# Editing a nanobody against an LpdD-like protein

An arginine on one of the target's helices is the landmark of this site, offering both a charged tip for hydrogen bonds and a long stem for nonpolar contact. The target is an LpdD-like chaperone-like domain-containing protein from Erysipelotrichales, and the binder is a 113-residue nanobody. All structures and outcomes here are computed rather than measured, so real binding may differ.

Target sequence: MNDTERRCYMRKIHVKRRMQYMGDDIVILLTGGVSHIGTHVTAIPYEKDGSWHVTLQTWNMISHRDDILAIPYARELALLTHHSVVCVCGVHLDDITREEIEYISAWCEKDRKHMREEYQNERAL

Starting nanobody: QVQLQESGGGLVQPGGSLRLSCAASGTDFGLLYMGWYRQAPGKERELVASIIGDFPPKYAESVEGRFTISRDNVKNTLYLQMNSLKPEDTAMYYCRDGVTDSWGQGTQVTVSS

Modelled complex:
Amino acid sequence: MNDTERRCYMRKIHVKRRMQYMGDDIVILLTGGVSHIGTHVTAIPYEKDGSWHVTLQTWNMISHRDDILAIPYARELALLTHHSVVCVCGVHLDDITREEIEYISAWCEKDRKHMREEYQNERAL
Amino acid sequence: QVQLQESGGGLVQPGGSLRLSCAASGTDFGLLYMGWYRQAPGKERELVASIIGDFPPKYAESVEGRFTISRDNVKNTLYLQMNSLKPEDTAMYYCRDGVTDSWGQGTQVTVSS
Repeated sequence: MNDTERRCYMRKIHVKRRMQYMGDDIVILLTGGVSHIGTHVTAIPYEKDGSWHVTLQTWNMISHRDDILAIPYARELALLTHHSVVCVCGVHLDDITREEIEYISAWCEKDRKHMREEYQNERAL
Repeated sequence: QVQLQESGGGLVQPGGSLRLSCAASGTDFGLLYMGWYRQAPGKERELVASIIGDFPPKYAESVEGRFTISRDNVKNTLYLQMNSLKPEDTAMYYCRDGVTDSWGQGTQVTVSS
């Protein structure tokens, strides 16, 4: 163990986002690492006083905190589309570090920008 | 939709203490990924302290041992206890929700004689 030099070797992490329509409603699958269901988040959009809002219902499996990743996917897309969105998230790495969570969160932030752009481009066609 | 309101800033002498609060409203998922940032005049905004999930808090090296971040999920309020304040801590302090990338308006902390 090197007391004077700390090295963090981050595993290469592959996160995948898939999107499917159920009528106008949307299902998002967010997977990575040893993928199994860790959480699902349902975002139900509604209009109040001329503005759109979202009600969230979050379901976490025991010992899972995938909700940090799943909530913004469901919420943002429901606000953009005005349809219900479910995000099912299974991003799991054994002994995941704080740095790895921060890295994955940053990747997801960029991916959500692409997700919103993809939706808007499809509507423009 | 998430609204963040900072409070507790003010003028304090070196060595003094302040407790900042950030009240969150419009959130139905709690305080999952929260942080305090600061920006001094002419400088870039920098992370001061953050909480993500159940991991131990993370602090900027310049404040470690002096500042303590905490959260109250019942009140939906994030705190920053600031002890042993120095003139270098003078800045506008901002609360951020990292899940939604929401920012508060800031609260000024001024440390001077």

Numbering runs sequentially along each chain, without an antibody scheme. At the start, the binder's CDR2 loop surrounds that arginine, R98: S50 and the P56 backbone hydrogen-bond to it, while I52, F55 and K58 lie against it. In CDR1, D28, F29 and L32 cover target L56, I68 and I71 between them, and V99 of CDR3 meets target I71 and P72. Each mutant is made from the working design, meaning the best so far.

Mutant 1. With F29W, L32E, K58Y and R96H, the binder's predicted hold on the target loosens sharply. The mutant cannot be placed reliably, so only the old contacts offer clues. L32E puts a charge where leucine touched target I68, and K58Y removes a salt bridge to target E102. Either could be costly.

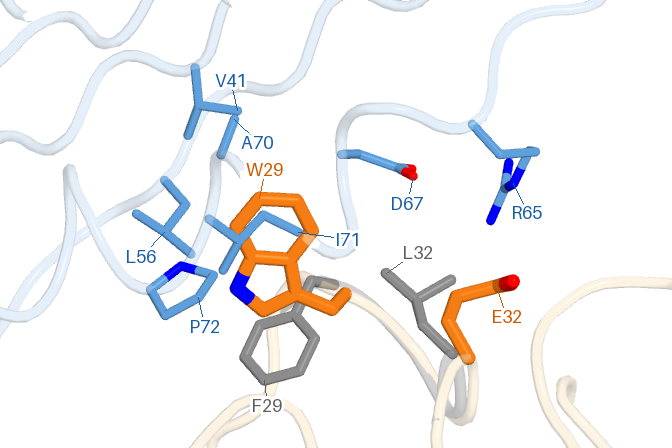
F29W and L32E overlaid on the earlier pose near target L56, D67 and I71, with old side chains gray, new ones orange and target residues blue. The close-ups each come from a single predicted structure, whose polar contacts are dashed; the text goes by what most predictions agree on, which may be fewer bonds.

Mutant 2. When F29W and I51L enter the working design, predicted binding is essentially unchanged, and neither is kept. Tryptophan covers target L56 and I71 as phenylalanine did, suggesting room for a larger ring, while binder position 51 still only grazes target R98. Binder I52 gains contact with target E102, but D28 loses its hydrogen bond to the target's L56 backbone.

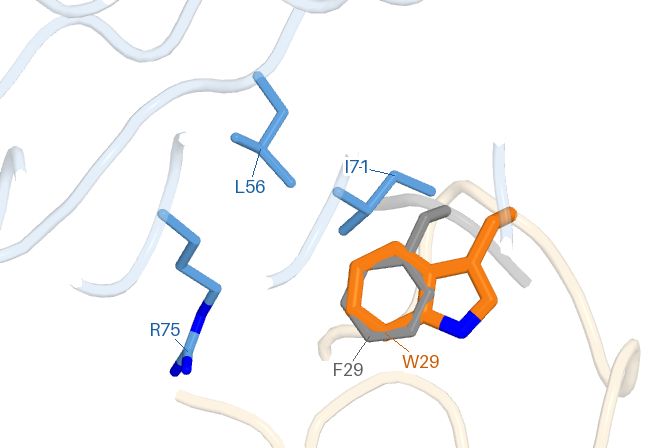
F29W beside target L56, I71 and R75.

Mutant 3. Benchmarked against the working design, the mutant with G26Q, I51E, K58W and D101K ranks far lower for predicted binding. No dependable pose emerges. Binder G26 and I51 had only marginal contacts, whereas K58 supplied the salt bridge. D101K might relieve repulsion from target E109, but any such benefit is hidden in this combination.

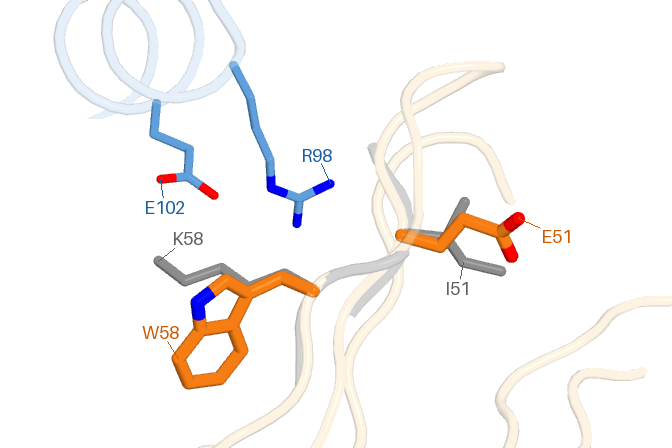
K58W and I51E, laid onto the earlier pose, with target R98 and E102.

Mutant 4. With L32W, S50Y, V99E and D101K, the modelled hold becomes much looser, and the binder's position is uncertain. V99E brings a carboxylate to nonpolar target I71 and P72, where shedding its water would probably go unrewarded. The large rings at binder positions 32 and 50 may also crowd target I68 and R98.

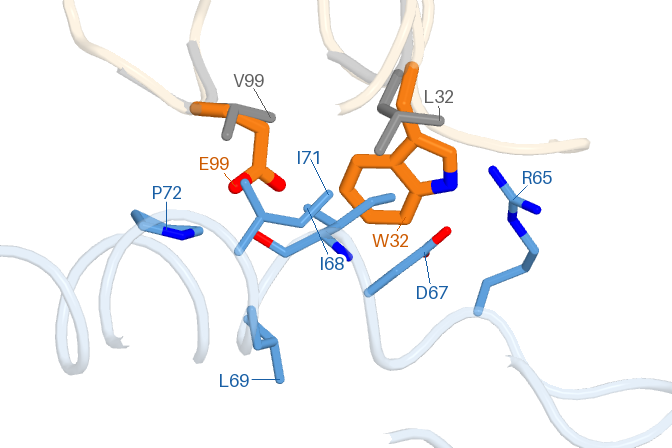
L32W and V99E on the earlier pose, near target I68, I71 and P72.

Mutant 5. When D28F, F29W, I52W and F55Q are introduced, predicted binding weakens, with no trustworthy complex to inspect. F29W is tolerated in mutant 2, so suspicion falls on the others. They remove the aspartate that bonded to the target's L56 backbone, add bulk beside target R98, and take a ring away from target T97 and I101.

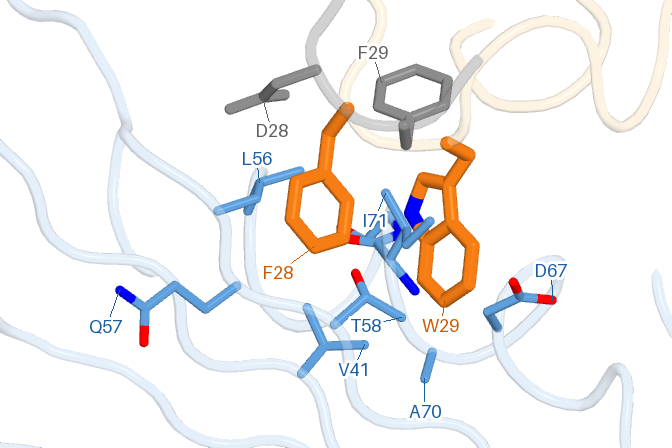
D28F and F29W superimposed on the earlier pose, with target L56, Q57 and I71.

Mutant 6. Compared with the working design, the F29G and D54I mutant ranks far lower for computed binding and has no settled pose. Binder D54 had no steady partner, whereas F29 covered target L56 and I71. Glycine has no side chain to cover them with, making it the likelier cause, although the edits are not separated.

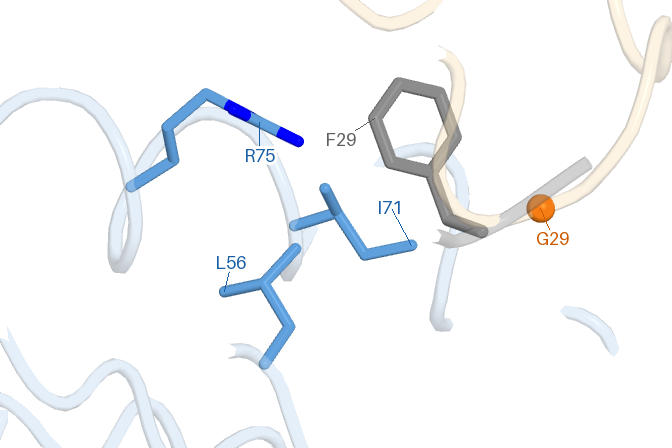
F29G with target L56, I71 and R75.

Mutant 7. With L32E, G53I and T100S, the expected hold loosens greatly, and the geometry is unresolved. Binder G53 and T100 only brushed target I68 and R75, respectively. As in mutant 1, glutamate replaces the leucine against target I68, which hints that this spot needs a nonpolar partner.

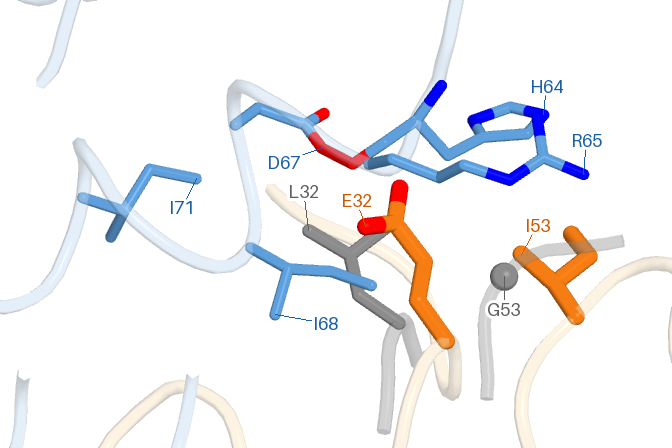
L32E and G53I near target R65, D67 and I68.

Mutant 8. When I52Q, G53M and K58N go into CDR2, predicted binding is greatly weakened. The new contacts cannot be read with confidence. Binder I52 rested against target R98 and I101, and K58 paired with target E102. Neutral, polar amides probably replace neither the greasy surface nor the charge.

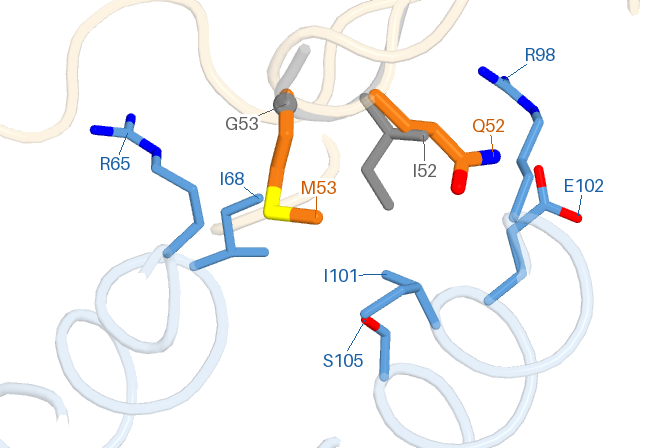
I52Q and G53M set on the earlier pose, with target I68, R98 and I101.

Mutant 9. Set against the working design, the mutant carrying F29V, L32R, I52L and R96Y ranks far lower for predicted binding, without a reliable placement. Valine may be too short to span target L56 and I71, and arginine brings charge to target I68, close to the positive R65. Those changes could mask whatever the milder I52L does.

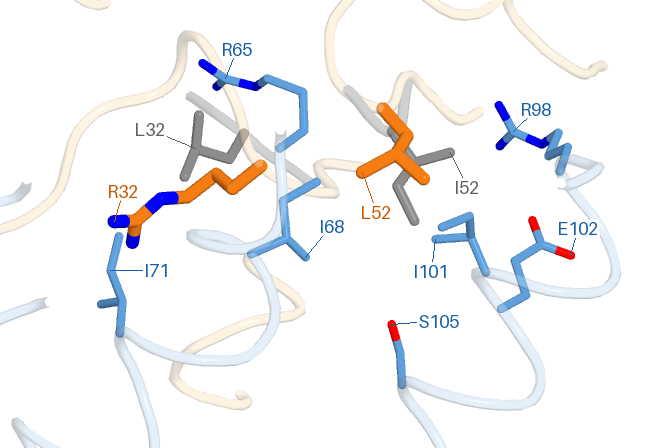
I52L and L32R overlaid on the earlier pose, with target R65, I68, R98 and I101.

Mutant 10. With F29R and I51V, the computed hold loosens. Binder R29 loses contact with target L56 and only skims I71, while position 51 stays peripheral. The accompanying shifts at binder D28 and I52 match those in mutant 2, where they carry no net cost, so the lost ring contact is the best explanation.

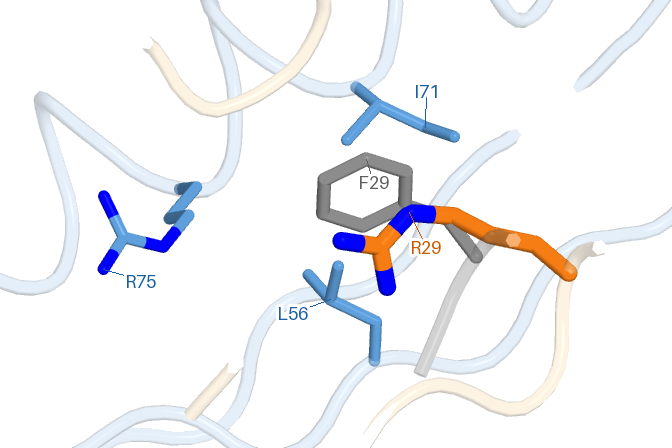
F29R beside target L56, I71 and R75.

Mutant 11. When S50D, P57Y and D101E are introduced, modelled binding falls steeply, and no convincing pose remains. Aspartate might seem a natural partner for target R98, to which S50 hydrogen-bonded, but the acidic target E102 is also nearby. Losing binder P57 may relax the loop's shape, and D101E retains a negative charge where the old one sat near target E109.

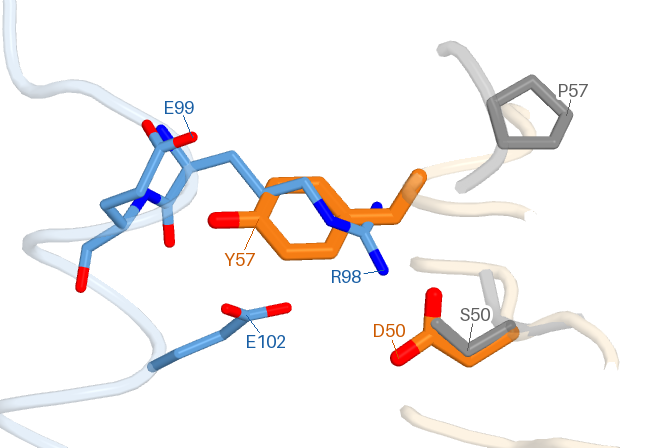
P57Y and S50D on the earlier pose, near target R98, E99 and E102.

Mutant 12. Benchmarked against the working design, the G53Y, V99I and D101G mutant ranks higher for predicted binding. Where glycine hardly reached the target, Y53 lies against target R65, D67 and I68, hydrogen-bonding to their backbones and to the D67 side chain. Binder I99 adds contact with target I68, and G101 removes the like charge near target E109. The tyrosine makes the most visible change, but all three may contribute, and all are carried forward.

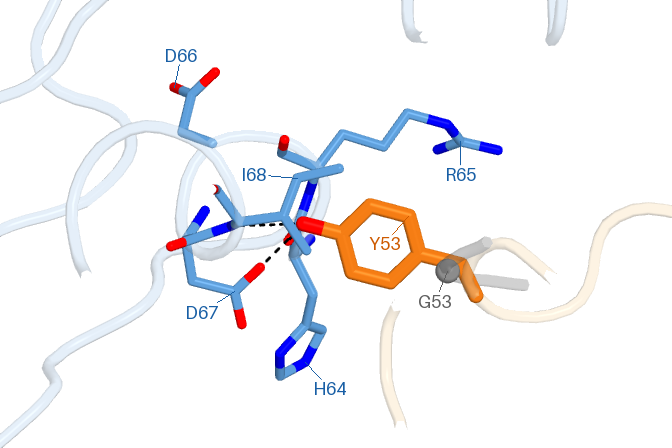
G53Y with target R65, D66, D67 and I68.

Mutant 13. With I52D, Y53E and K58D, the predicted hold loosens drastically, leaving no clear binding mode. Acids might be expected to suit target R65 and R98. However, these edits strip away the nonpolar surfaces of I52 and Y53, and K58D probably turns attraction to target E102 into repulsion.

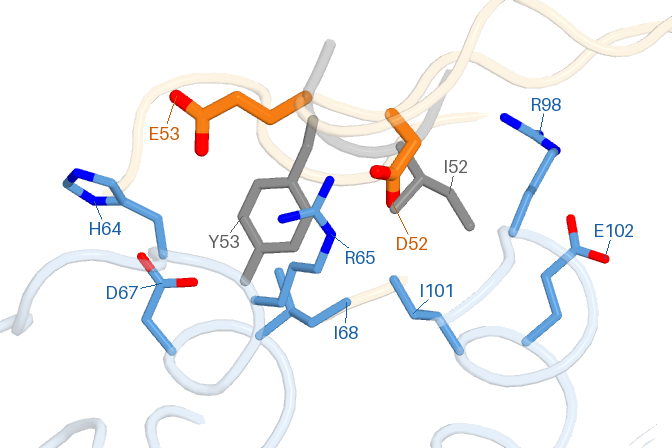
Y53E and I52D laid onto the earlier pose, with target R65, D67, R98 and E102.

Mutant 14. When D28P, Y53W, F55L and K58R enter the working design, expected binding is much weaker and the pose is doubtful. Several edits look conservative, yet tryptophan lacks the hydroxyl that Y53 offered near target D67, and leucine lacks the flat face F55 presented to target R98. Proline may also disturb CDR1 beside target L56. No single cause can be picked out.

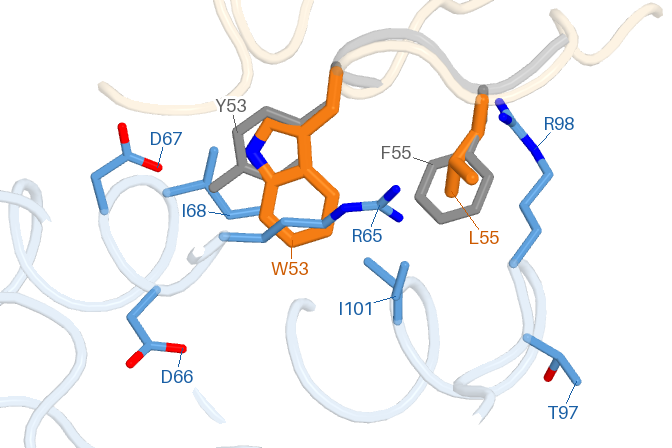
Y53W and F55L near target R65, D67, T97 and R98.

Mutant 15. Relative to the working design, the F29M and Y53H mutant ranks lower for computed binding. Methionine still touches target L56 and I71. The binder's new histidine keeps contact with target R65 and a bond to D67, but loses the backbone bonds and the contact with I68, plausibly because it is shorter. Binder Y33 also parts from target I68, and a new salt bridge from binder D54 to target R65 apparently does not compensate.

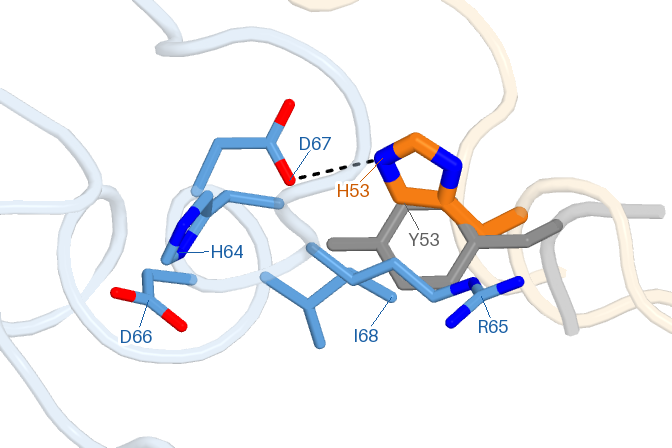
Y53H with target R65, D67 and I68.

Mutant 16. With Y33W, I52L, F55Y and I99V, the modelled hold tightens. W33 keeps CDR1 against target I68 and extends to S105. Y55 retains the old ring contacts, reaches target R65, and hydrogen-bonds to the target's I96 backbone, presumably through its added hydroxyl. L52 gives up target E102, while V99 keeps the partners isoleucine had. Binder Y53 loses its bond to the target's D67 backbone, and K58 sits near the like charge of target R98. All four edits are kept, with the credit shared.

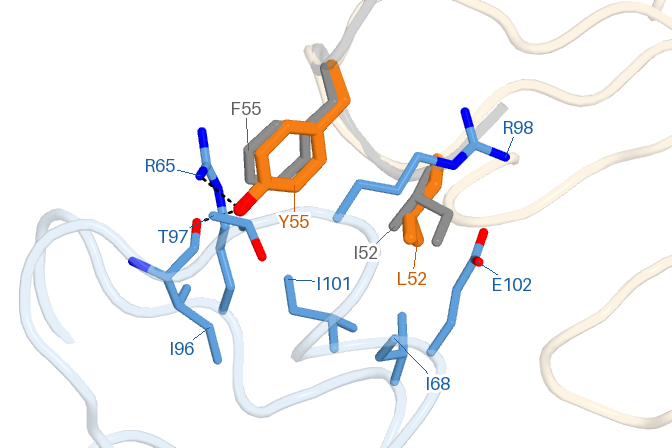
F55Y and I52L among target R65, I96, R98 and I101.

Mutant 17. When L52I, Y53G and T100I are introduced, predicted binding weakens. Glycine leaves only a glancing contact with target R65, in place of the tyrosine's network across R65, D67, I68 and I101. Binder I52 trades target I101 for E102, and position 100 stays against target R75. Read alongside mutants 12 and 15, this points to the missing tyrosine.

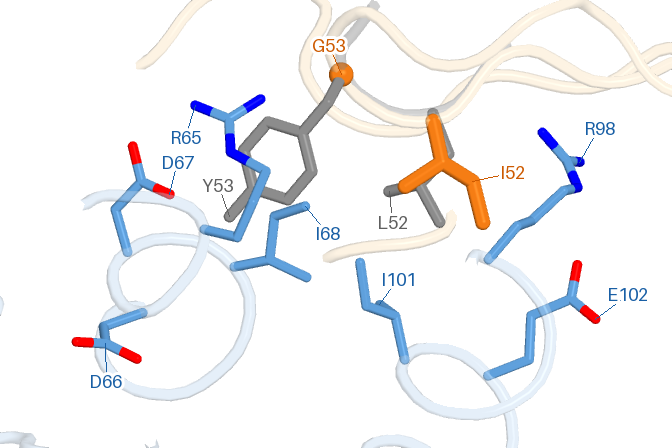
Y53G and L52I with target R65, D67, I68 and R98.

Mutant 18. Benchmarked against the working design, the L32I and Y55E mutant ranks far lower for predicted binding and cannot be positioned with confidence. Y55E removes the ring that lay against target R65, T97, R98 and I101, suggesting again that an acid cannot stand in for an aromatic beside these arginines. The altered branching of L32I could also matter at target I68.

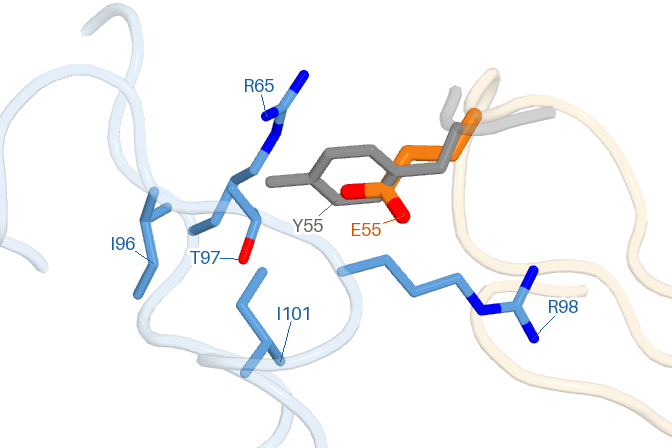
Y55E overlaid on the earlier pose, with target R65, I96, T97 and R98.

Mutant 19. With F29Y and T100I, the predicted hold tightens, and both edits are kept. Y29 rests on target L56 and I71, and I100 on target R75, just as their predecessors did, so the contacts do not explain the gain. Isoleucine may suit the arginine's nonpolar stem, but neither edit is tested alone.

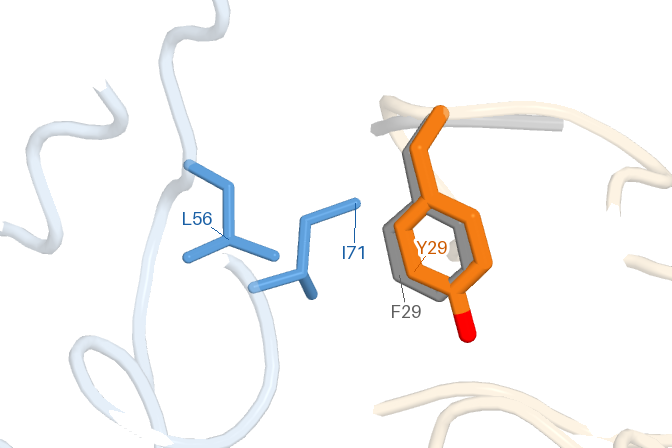
F29Y beside target L56 and I71.

The best design overall is mutant 19, which ranks far above the start for predicted binding and has a confidently modelled interface. It carries F29Y, Y33W, I52L, G53Y, F55Y, T100I and D101G, with position 99 back at valine.

Final nanobody: QVQLQESGGGLVQPGGSLRLSCAASGTDYGLLWMGWYRQAPGKERELVASILYDYPPKYAESVEGRFTISRDNVKNTLYLQMNSLKPEDTAMYYCRDGVIGSWGQGTQVTVSS

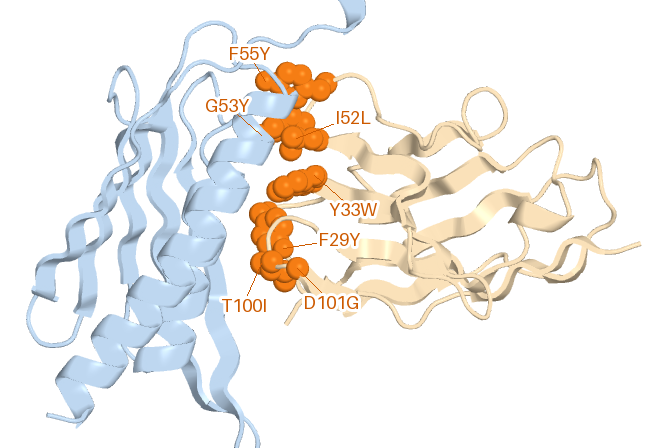
The whole final complex, with the target pale blue, the binder pale orange and side chains that differ from the start as orange spheres.

What does this target want from a binder? The predictions favor tyrosines at binder positions 53 and 55, combining flat surfaces with hydrogen bonds. Y53 engages the target from R65 to I68, while Y55 lies against target R65 and R98 and bonds to the I96 backbone. Around target R98, the favored design retains a small hydrogen-bonding S50, the P56 backbone bond, an aliphatic residue at 52, and K58 paired with target E102.

On the target's nonpolar patch of L56, I68, I71 and P72, the predictions favor aromatics at binder positions 29 and 33, leucine at 32, and valine or isoleucine at 99. Binder D28 and I100 line the edges, and position 101 is left uncharged. Mutants that put charges at binder positions 29, 32, 52, 53, 55 or 99, remove the rings at 29, 53 or 55, or replace K58 all have weaker predicted binding. Those changes are best avoided, bearing in mind that each is seen only in combination with other edits.